# Mutating a nanobody against the THUMP domain of a tRNA sulfurtransferase

The target was the THUMP domain of the tRNA sulfurtransferase from Pseudomonas aeruginosa.

Target sequence: REMIERLTCTPGIGHFLEVHEYPLGDFDDILAKCKAHFGDQLAGKTFAVRCKRAGKHAFTSMEVERYVGSGLRRECGAAGIDLKQPEVEVRMEIRLDRLFVIHRQ

Starting nanobody, numbered sequentially along the chain: EVQLVESGGGLVQPGGSLRLSCAASGFSLRGNIMSWVRQAPGKGLEWIGVITIFGDTYYNPSLKSLVTISRDNSKNTLYLQMNSLRAEDTATYYCARLRLGGGYYDLRGLDIWGQGTTVTVSS

Backbone model:
């Protein structure tokens, strides 16, 4: 497992983006990675899952978002999904056979 | 250990129906895209179809009217319903798991296979 760190400074707010790279597993593996990185932030919060993809896959970004969203809501005590103004954004990118989980610290 | 075990094969008369089962262990069907494939005696592999994690199915056009793929996630079991069977449907039938990174719904994308169950269609 390799951590790729990107630092982004927003005027007035000090936010940092961390990127964690993994081999692409099955959908349960993707959910497990998202739970590990976001799970303790989700209790009582609204959230949205955002998945970008590059390359050919036998699935769509919406399928990943639905599967992961359902799992996180079920397992992490979230208040619900809010696609427009979520309190927590669960971001990932899938490029070829790699998974990148992206979150703020 | 990851394993797929097919069952339900046997002798069936022309025009009959048969349901094959595929029990998965070591991984969850719910998080995976699954497929059925068959091989008639002396012939190559023929892709039958796939079922996605949300239950959508896609079939080989030549077999679409004969088969239905389904699953029961609570039993971790995949099914192939075959109807109106003909002698040419005699084959060994395999279930298989689709590799997510491959980008193909057909034979090219399959990474884990069962050992197969044999269906014989004969009078």
């Amino acid at each position: 497992r390799e951590m790729i760190e990107r630092l982004t400074c927003t005027p007035g707010i000090g936010h940092f983006l961390e990127v964690h790279e993994y081999p692409l597993g099955d959908f349960d593996d993707i959910l497990a990675k998202c739970k590990a990185h976001f799970g303790d932030q989700l209790a009582g919060k609204t959230f949205a899952v955002r998945c970008k993809r590059a390359g050919k896959h036998a699935f769509t970004s919406m399928e990943v978002e639905r599967y992961v969203g359902s799992g996180l809501r079920r397992e992490c005590g979230a208040a619900g999904i809010d696609l427009k103004q979520p309190e927590v954004e669960v971001r990932m990118e899938i490029r070829l056979d790699r998974l990148f989980v992206i979150h703020r610290q | 250990e990851v394993q797929l075990v097919e069952s339900g094969g046997g002798l069936v008369q022309p025009g009959g129906s048969l349901r094959l089962s595929c029990a998965a262990s070591g991984f969850s069907l719910r998080g995976n895209i699954m497929s059925w494939v068959r091989q008639a005696p002396g012939k190559g592999l023929e892709w039958i179809g796939v079922i996605t994690i949300f239950g959508d199915t896609y079939y080989n056009p030549s077999l679409k009217s004969l088969v239905t793929i389904s699953r029961d996630n609570s039993k971790n079991t995949l099914y192939l319903q075959m109807n109106s069977l003909r002698a040419e449907d005699t084959a060994t039938y395999y279930c298989a798991r689709l590799r997510l990174g491959g980008g193909y719904y057909d034979l090219r994308g399959l990474d884990i296979w069962g050992q197969g169950t044999t269906v014989t269609v004969s009078s």

All structures and binding effects described here were computed, and none should be taken as an experimental result.

## Trial 1: L100N and G103T

The binder bearing L100N and G103T was predicted to stick to the target far worse than the running best, the starting design. In the binder's CDR3 loop, L100 had nestled against target L24, D26, F27 and F59, while G103 had only brushed target K56, H57 and A58. The variant could not be placed reliably on the target. Polar asparagine may have suited leucine's largely hydrophobic surroundings poorly, but either mutation could have caused the loss.

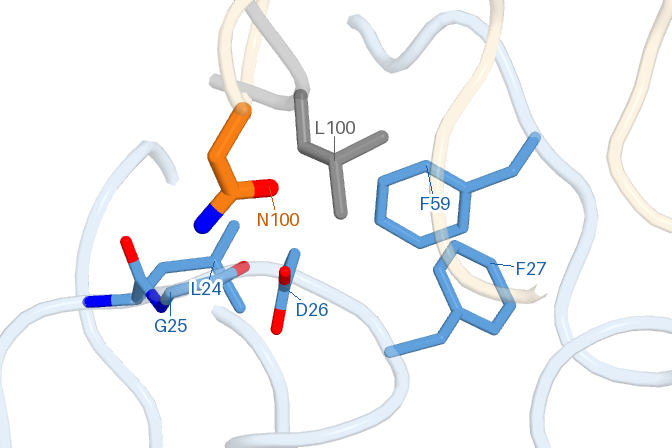
L100N laid onto the earlier design's pose, with the old side chain gray, the new one orange, and target L24, G25, D26, F27 and F59 blue. Dashes in these pictures mark polar contacts in a single prediction; only those that persist from model to model count as bonds in the text.

## Trial 2: I33P

Checked in silico, I33P looked like a large downgrade. Binder I33, in CDR1, had rested against target A58, and with proline there was no convincing bound arrangement. Proline restricts the backbone and lacks an amide hydrogen, so it may have distorted the loop as well as altering that contact.

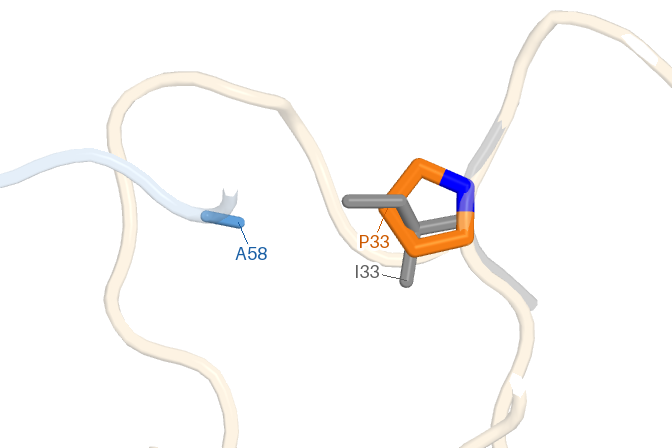
Binder mutation I33P beside target A58.

## Trial 3: N32L

Our model suggested that N32L severely hindered recognition of the target. Binder N32, in CDR1, had lain against target D26 and hydrogen-bonded to it; the variant's position was uncertain. Leucine is similar in size, but its side chain cannot form hydrogen bonds, so the target's carboxylate probably lost a useful polar partner.

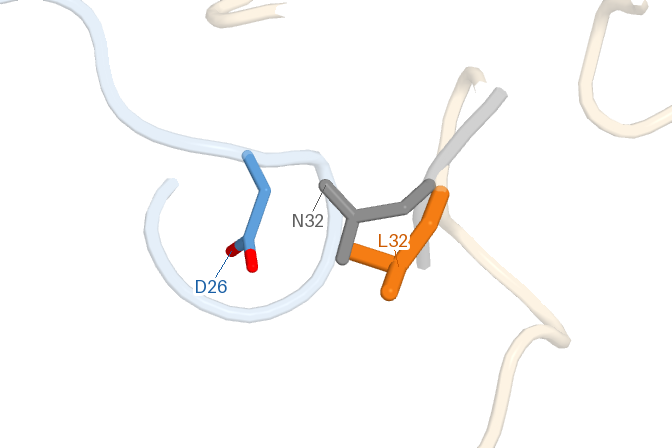
Binder mutation N32L beside target D26.

## Trial 4: I53L

With I53L, the binder was expected to hold the target far less well than the running best. Its CDR2 residue I53 had leaned on the rings of target F27 and Y67, and no dependable complex emerged with leucine. These isomers are similarly hydrophobic, which pointed to shape: isoleucine branches at the beta carbon, next to the backbone, and leucine one carbon farther out.

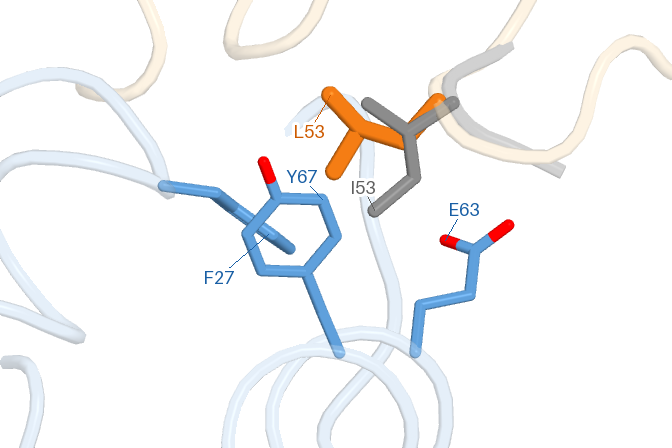
Binder mutation I53L with target F27, E63 and Y67.

## Trial 5: R30I and Y104W

In silico, R30I with Y104W looked like a major step down. Binder R30, in CDR1, had formed a salt bridge with target D28 and touched target Y67, although it lay near the like charge of target R74. Binder Y104, in CDR3, had only grazed target A58. The variant had no clear binding mode. Losing the salt bridge or accommodating a larger ring could each have been costly.

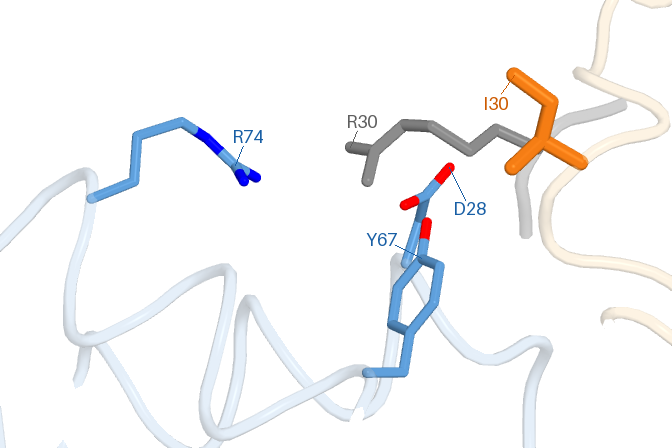
Binder mutation R30I with target D28, Y67 and R74.

## Trial 6: S28N

The model suggested that S28N left recognition about unchanged. Binder S28, in CDR1, had scarcely reached target D28, whereas the longer asparagine hydrogen-bonded to it. A bond at the edge of an interface often just replaces one with water, which may explain the lack of benefit. The mutation was not kept.

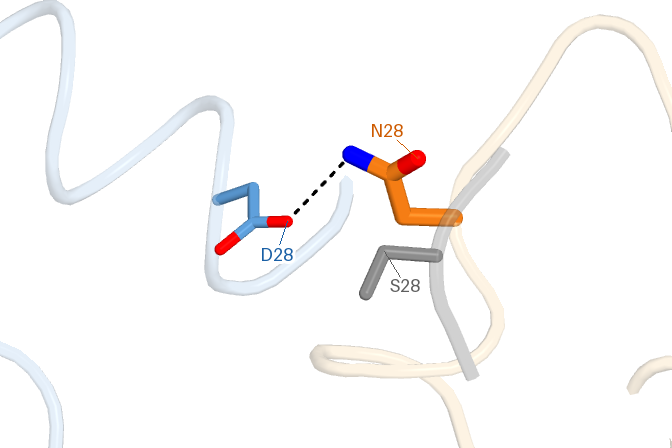
Binder mutation S28N beside target D28.

## Trial 7: L100W

The binder carrying L100W was predicted to stick worse than the running best. Leucine's contacts with target L24, D26, F27 and F59 gave way to an uncertain placement. Tryptophan preserved hydrophobic character, but its broad, rigid ring may have been too large for the space leucine filled.

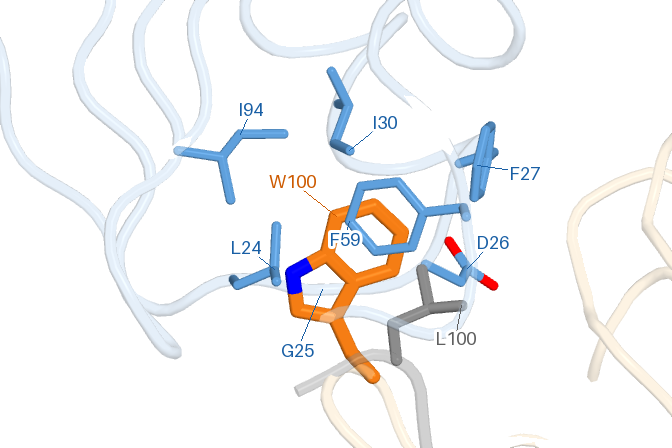
L100W laid onto the earlier design's pose, among target L24, G25, D26, F27, I30, F59 and I94.

## Trial 8: G103V

A computational check marked G103V as a steep downgrade. Binder G103 had made only glancing contact with the target loop at K56, H57 and A58, yet valine left no trustworthy complex. Glycine can matter without packing, because it takes little room and permits unusual backbone angles. Either property might also have been missed with threonine in trial 1.

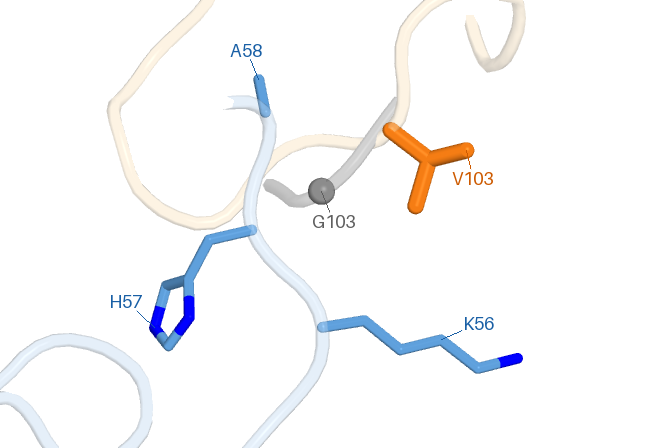
Binder mutation G103V with target K56, H57 and A58.

## Trial 9: L100K

According to the model, L100K greatly impaired recognition. Lysine might have seemed a partner for target D26, but binder L100 had also touched the nonpolar target residues L24, F27 and F59. The variant found no reliable position, plausibly because burying a charge among those side chains cost more than a nearby acid could repay.

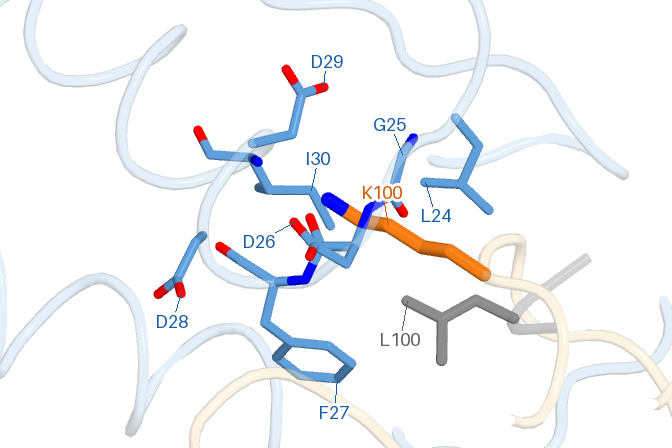
L100K laid onto the earlier design's pose, beside the target stretch from L24 to I30.

## Trial 10: S28G and G103R

The binder with S28G and G103R was predicted to attach far more weakly than the running best, still the starting design. Binder S28 had lightly touched target D28, and binder G103 had skimmed target K56, H57 and A58; the new contacts could not be assigned with confidence. The valine result made G103R the likelier cause, although S28G was never tested alone.

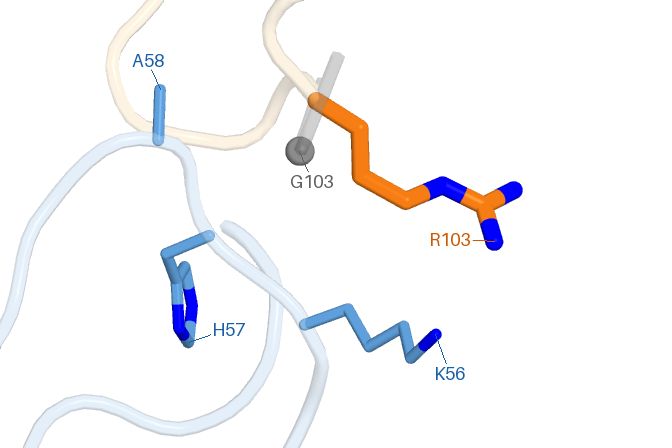
Binder mutation G103R with target K56, H57 and A58.

## Trial 11: I53V

Our model suggested that I53V greatly enhanced recognition, and this variant became the running best. Valine kept isoleucine's contacts with target F27 and Y67, while binder R30 lost its contact with target Y67, so the contacts alone did not explain the gain. Taken with I53L, the result hinted that this site preferred a beta-branched side chain and fitted the smaller one more comfortably.

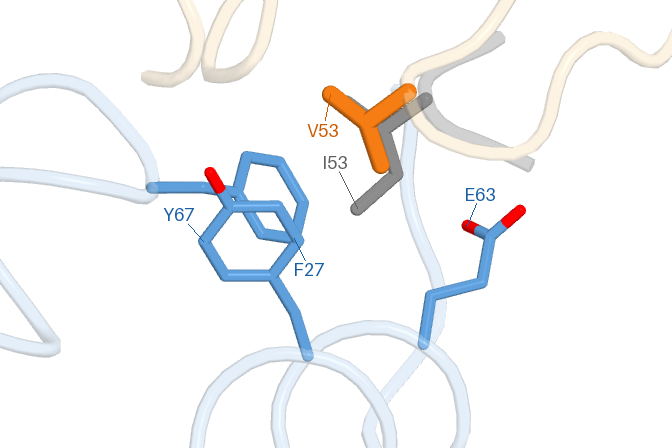
Binder mutation I53V with target F27, E63 and Y67.

## Trial 12: N32I and F54Y

Evaluated in silico, N32I with F54Y looked like a large setback. Binder I32 still touched target D26 but lacked asparagine's hydrogen bond. In CDR2, Y54 retained phenylalanine's contacts with target E63, R66 and Y67 and added a hydrogen bond to the backbone of that Y67. Binder I33 and L100 gained contacts with target F59 and G25, respectively, while binder V53 lost target Y67. The missing bond at position 32 echoed N32L, but the two mutations' effects could not be separated.

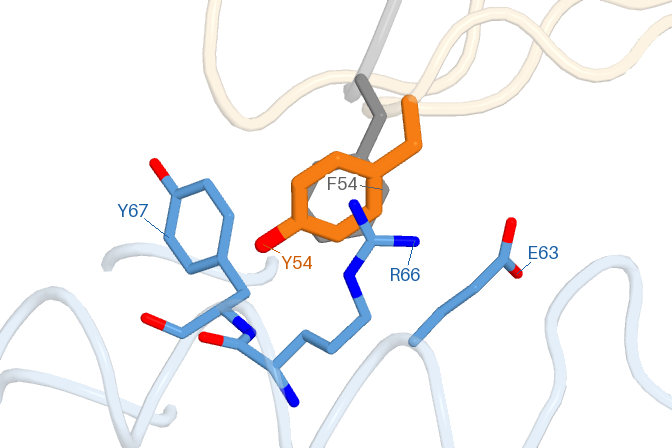
Binder mutation F54Y with target E63, R66 and Y67.

## Trial 13: Y105G

The binder bearing Y105G was expected to stick about as well as the running best. Removing this CDR3 ring ended its contact with target A58, but binder G102 gained a backbone-to-backbone hydrogen bond with that residue, and binder L100 reached target G25. Either the ring had contributed little or the new contacts compensated. The mutation was not carried forward.

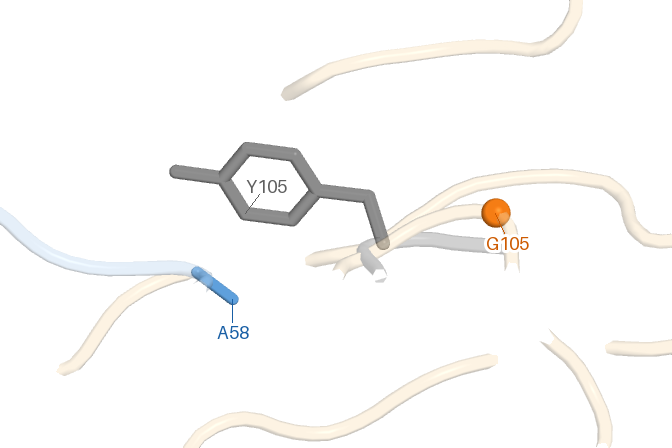
Binder mutation Y105G beside target A58.

## Trial 14: Y104P

Checked computationally, Y104P looked like an upgrade, and it joined I53V in the running best. Proline lay against target K56 just as tyrosine had, so no new contact accounted for the improvement. Its constrained backbone may have helped hold CDR3 in a suitable shape.

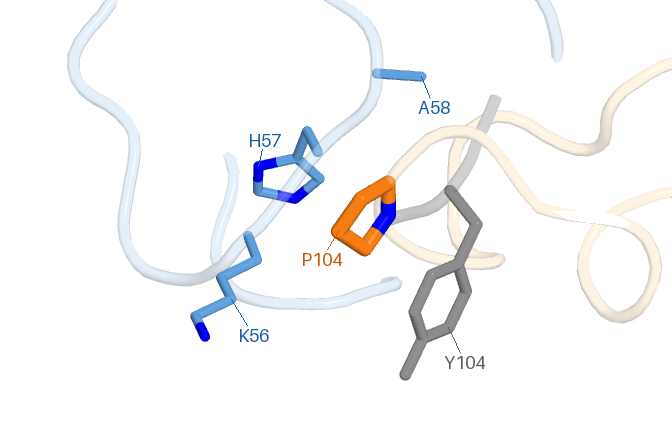
Binder mutation Y104P with target K56, H57 and A58.

## Trial 15: F54M

The model indicated that F54M hindered recognition. Binder F54 had spanned E63, R66 and Y67 on a target helix, and methionine kept only the first and last. Elsewhere, binder R30 and I33 picked up target Y67 and F59, respectively, and binder P104 replaced Y105 against target A58. A flexible chain probably covered the helix less effectively than a flat ring.

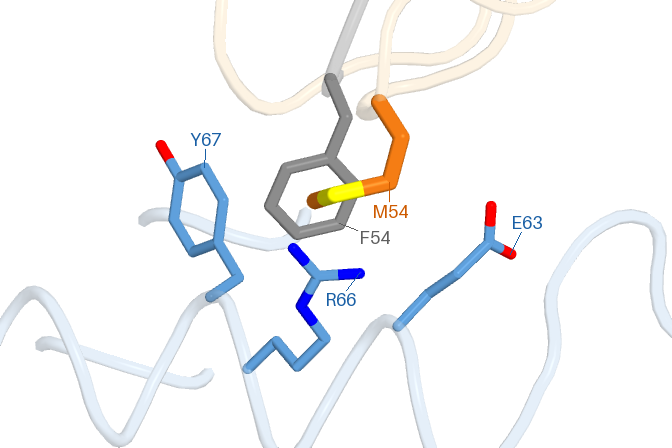
Binder mutation F54M with target E63, R66 and Y67.

## Trial 16: G31R

With G31R, the binder was predicted to grip the target far less well than the running best. The backbone of its CDR1 residue G31 had hydrogen-bonded to the backbone of target F27, and the variant yielded no credible bound structure. Such a close approach may have left no room for arginine, or required a conformation that favors glycine.

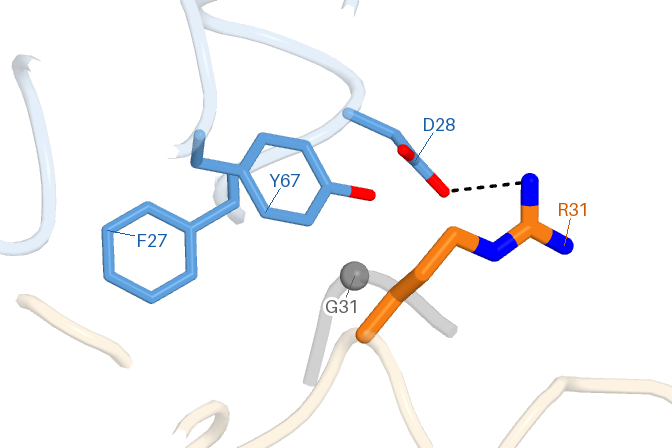
Binder mutation G31R with target F27, D28 and Y67.

## Trial 17: F54Y and L98V

In silico, F54Y with L98V appeared to be a severe downgrade. Binder Y54 kept the ring's contacts with target E63, R66 and Y67 and hydrogen-bonded to the backbones of the latter two. In CDR3, V98 hardly touched target A58, like leucine before it, while binder G103 gained a backbone-to-backbone bond with target K56. These contacts did not explain the loss. Both variants containing F54Y fared badly, casting suspicion on the hydroxyl, but each carried a second mutation.

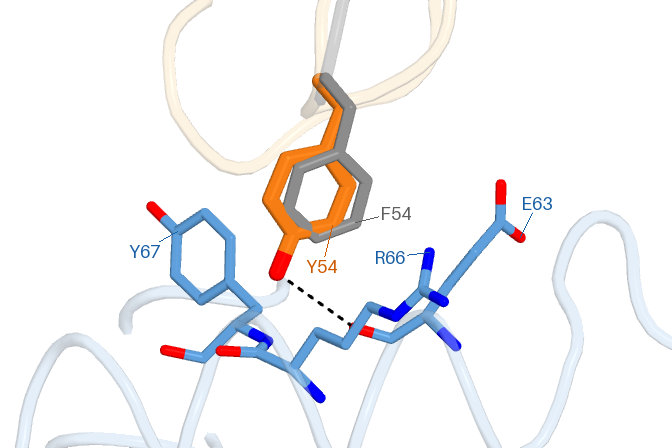
Binder mutation F54Y beside target E63, R66 and Y67.

## Trial 18: F54V

Our model suggested that F54V sharply weakened recognition. Valine reached only target E63, giving up target R66 and Y67. As with methionine, binder I33 gained target F59, and binder P104 took over from Y105 at target A58. The decline from phenylalanine through methionine to valine was consistent with a need to cover this helix, although the tyrosine variants showed that coverage did not guarantee a good outcome.

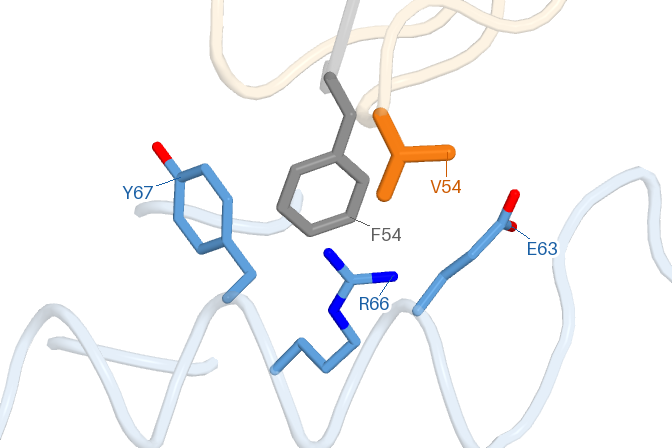
Binder mutation F54V with target E63, R66 and Y67.

## Trial 19: D56N and G102S

The binder bearing D56N and G102S was predicted to stick better than the running best, and both mutations were kept. Binder D56, in CDR2, had placed a negative charge near target E63; neutral asparagine hydrogen-bonded to that glutamate, as binder T52 now did too. In CDR3, S102 brushed target K56, H57 and A58, where glycine had made no lasting contact.

Binder I33 and L100 gained target F59 and G25, respectively, while binder P104 lost target K56 and binder Y105 lost target A58. Relief of charge repulsion was a plausible explanation, but neither mutation was tested alone.

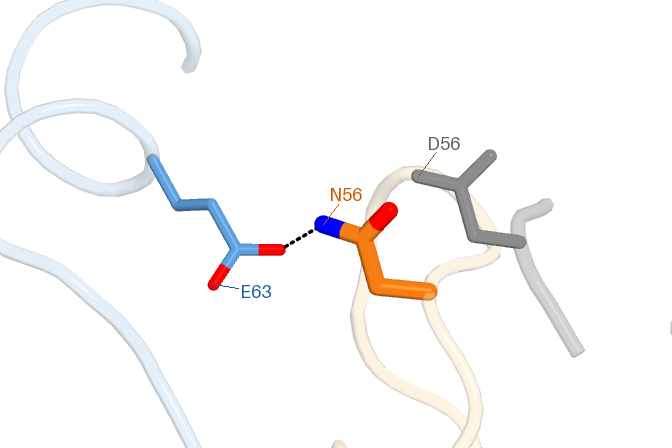
Binder mutation D56N beside target E63.

## The design with I53V, D56N, G102S and Y104P

The overall best design carried these four mutations. It was predicted to bind far better than the start, and its interface was modelled with confidence.

Final sequence: EVQLVESGGGLVQPGGSLRLSCAASGFSLRGNIMSWVRQAPGKGLEWIGVITVFGNTYYNPSLKSLVTISRDNSKNTLYLQMNSLRAEDTATYYCARLRLGSGPYDLRGLDIWGQGTTVTVSS

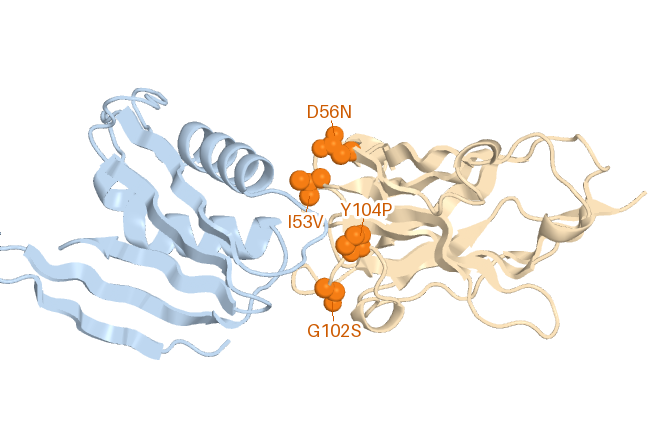
The whole final complex, with the target pale blue, the binder pale orange and the side chains that differ from the start as orange spheres.

## What this target wants from a binder

The predictions favored closely fitted hydrophobic side chains at three binder positions: a small, beta-branched V53 against target F27 and Y67, an F54 ring across target E63, R66 and Y67, and L100 against target L24 through F27 and F59. Binder I33 extended this packing to target A58 and F59.

Around them, the predictions favored neutral hydrogen-bonding partners for the target's acids, with binder N32 at target D26 and binder T52 and N56 at target E63. They also preferred glycine at binder position 31, whose backbone bonded to target F27, along with glycine at binder position 103 and proline at 104, perhaps for loop shape.

The binder changes to avoid, by these predictions, were bulky replacements for those glycines, proline at 33, a hydrophobic residue at 32, leucine at 53, loss of the ring at 54, and lysine or tryptophan at 100. Tyrosine at 54 and an acid at 56 were also suspect, though neither effect was isolated. Extra hydrogen bonds alone were no assurance of better predicted binding.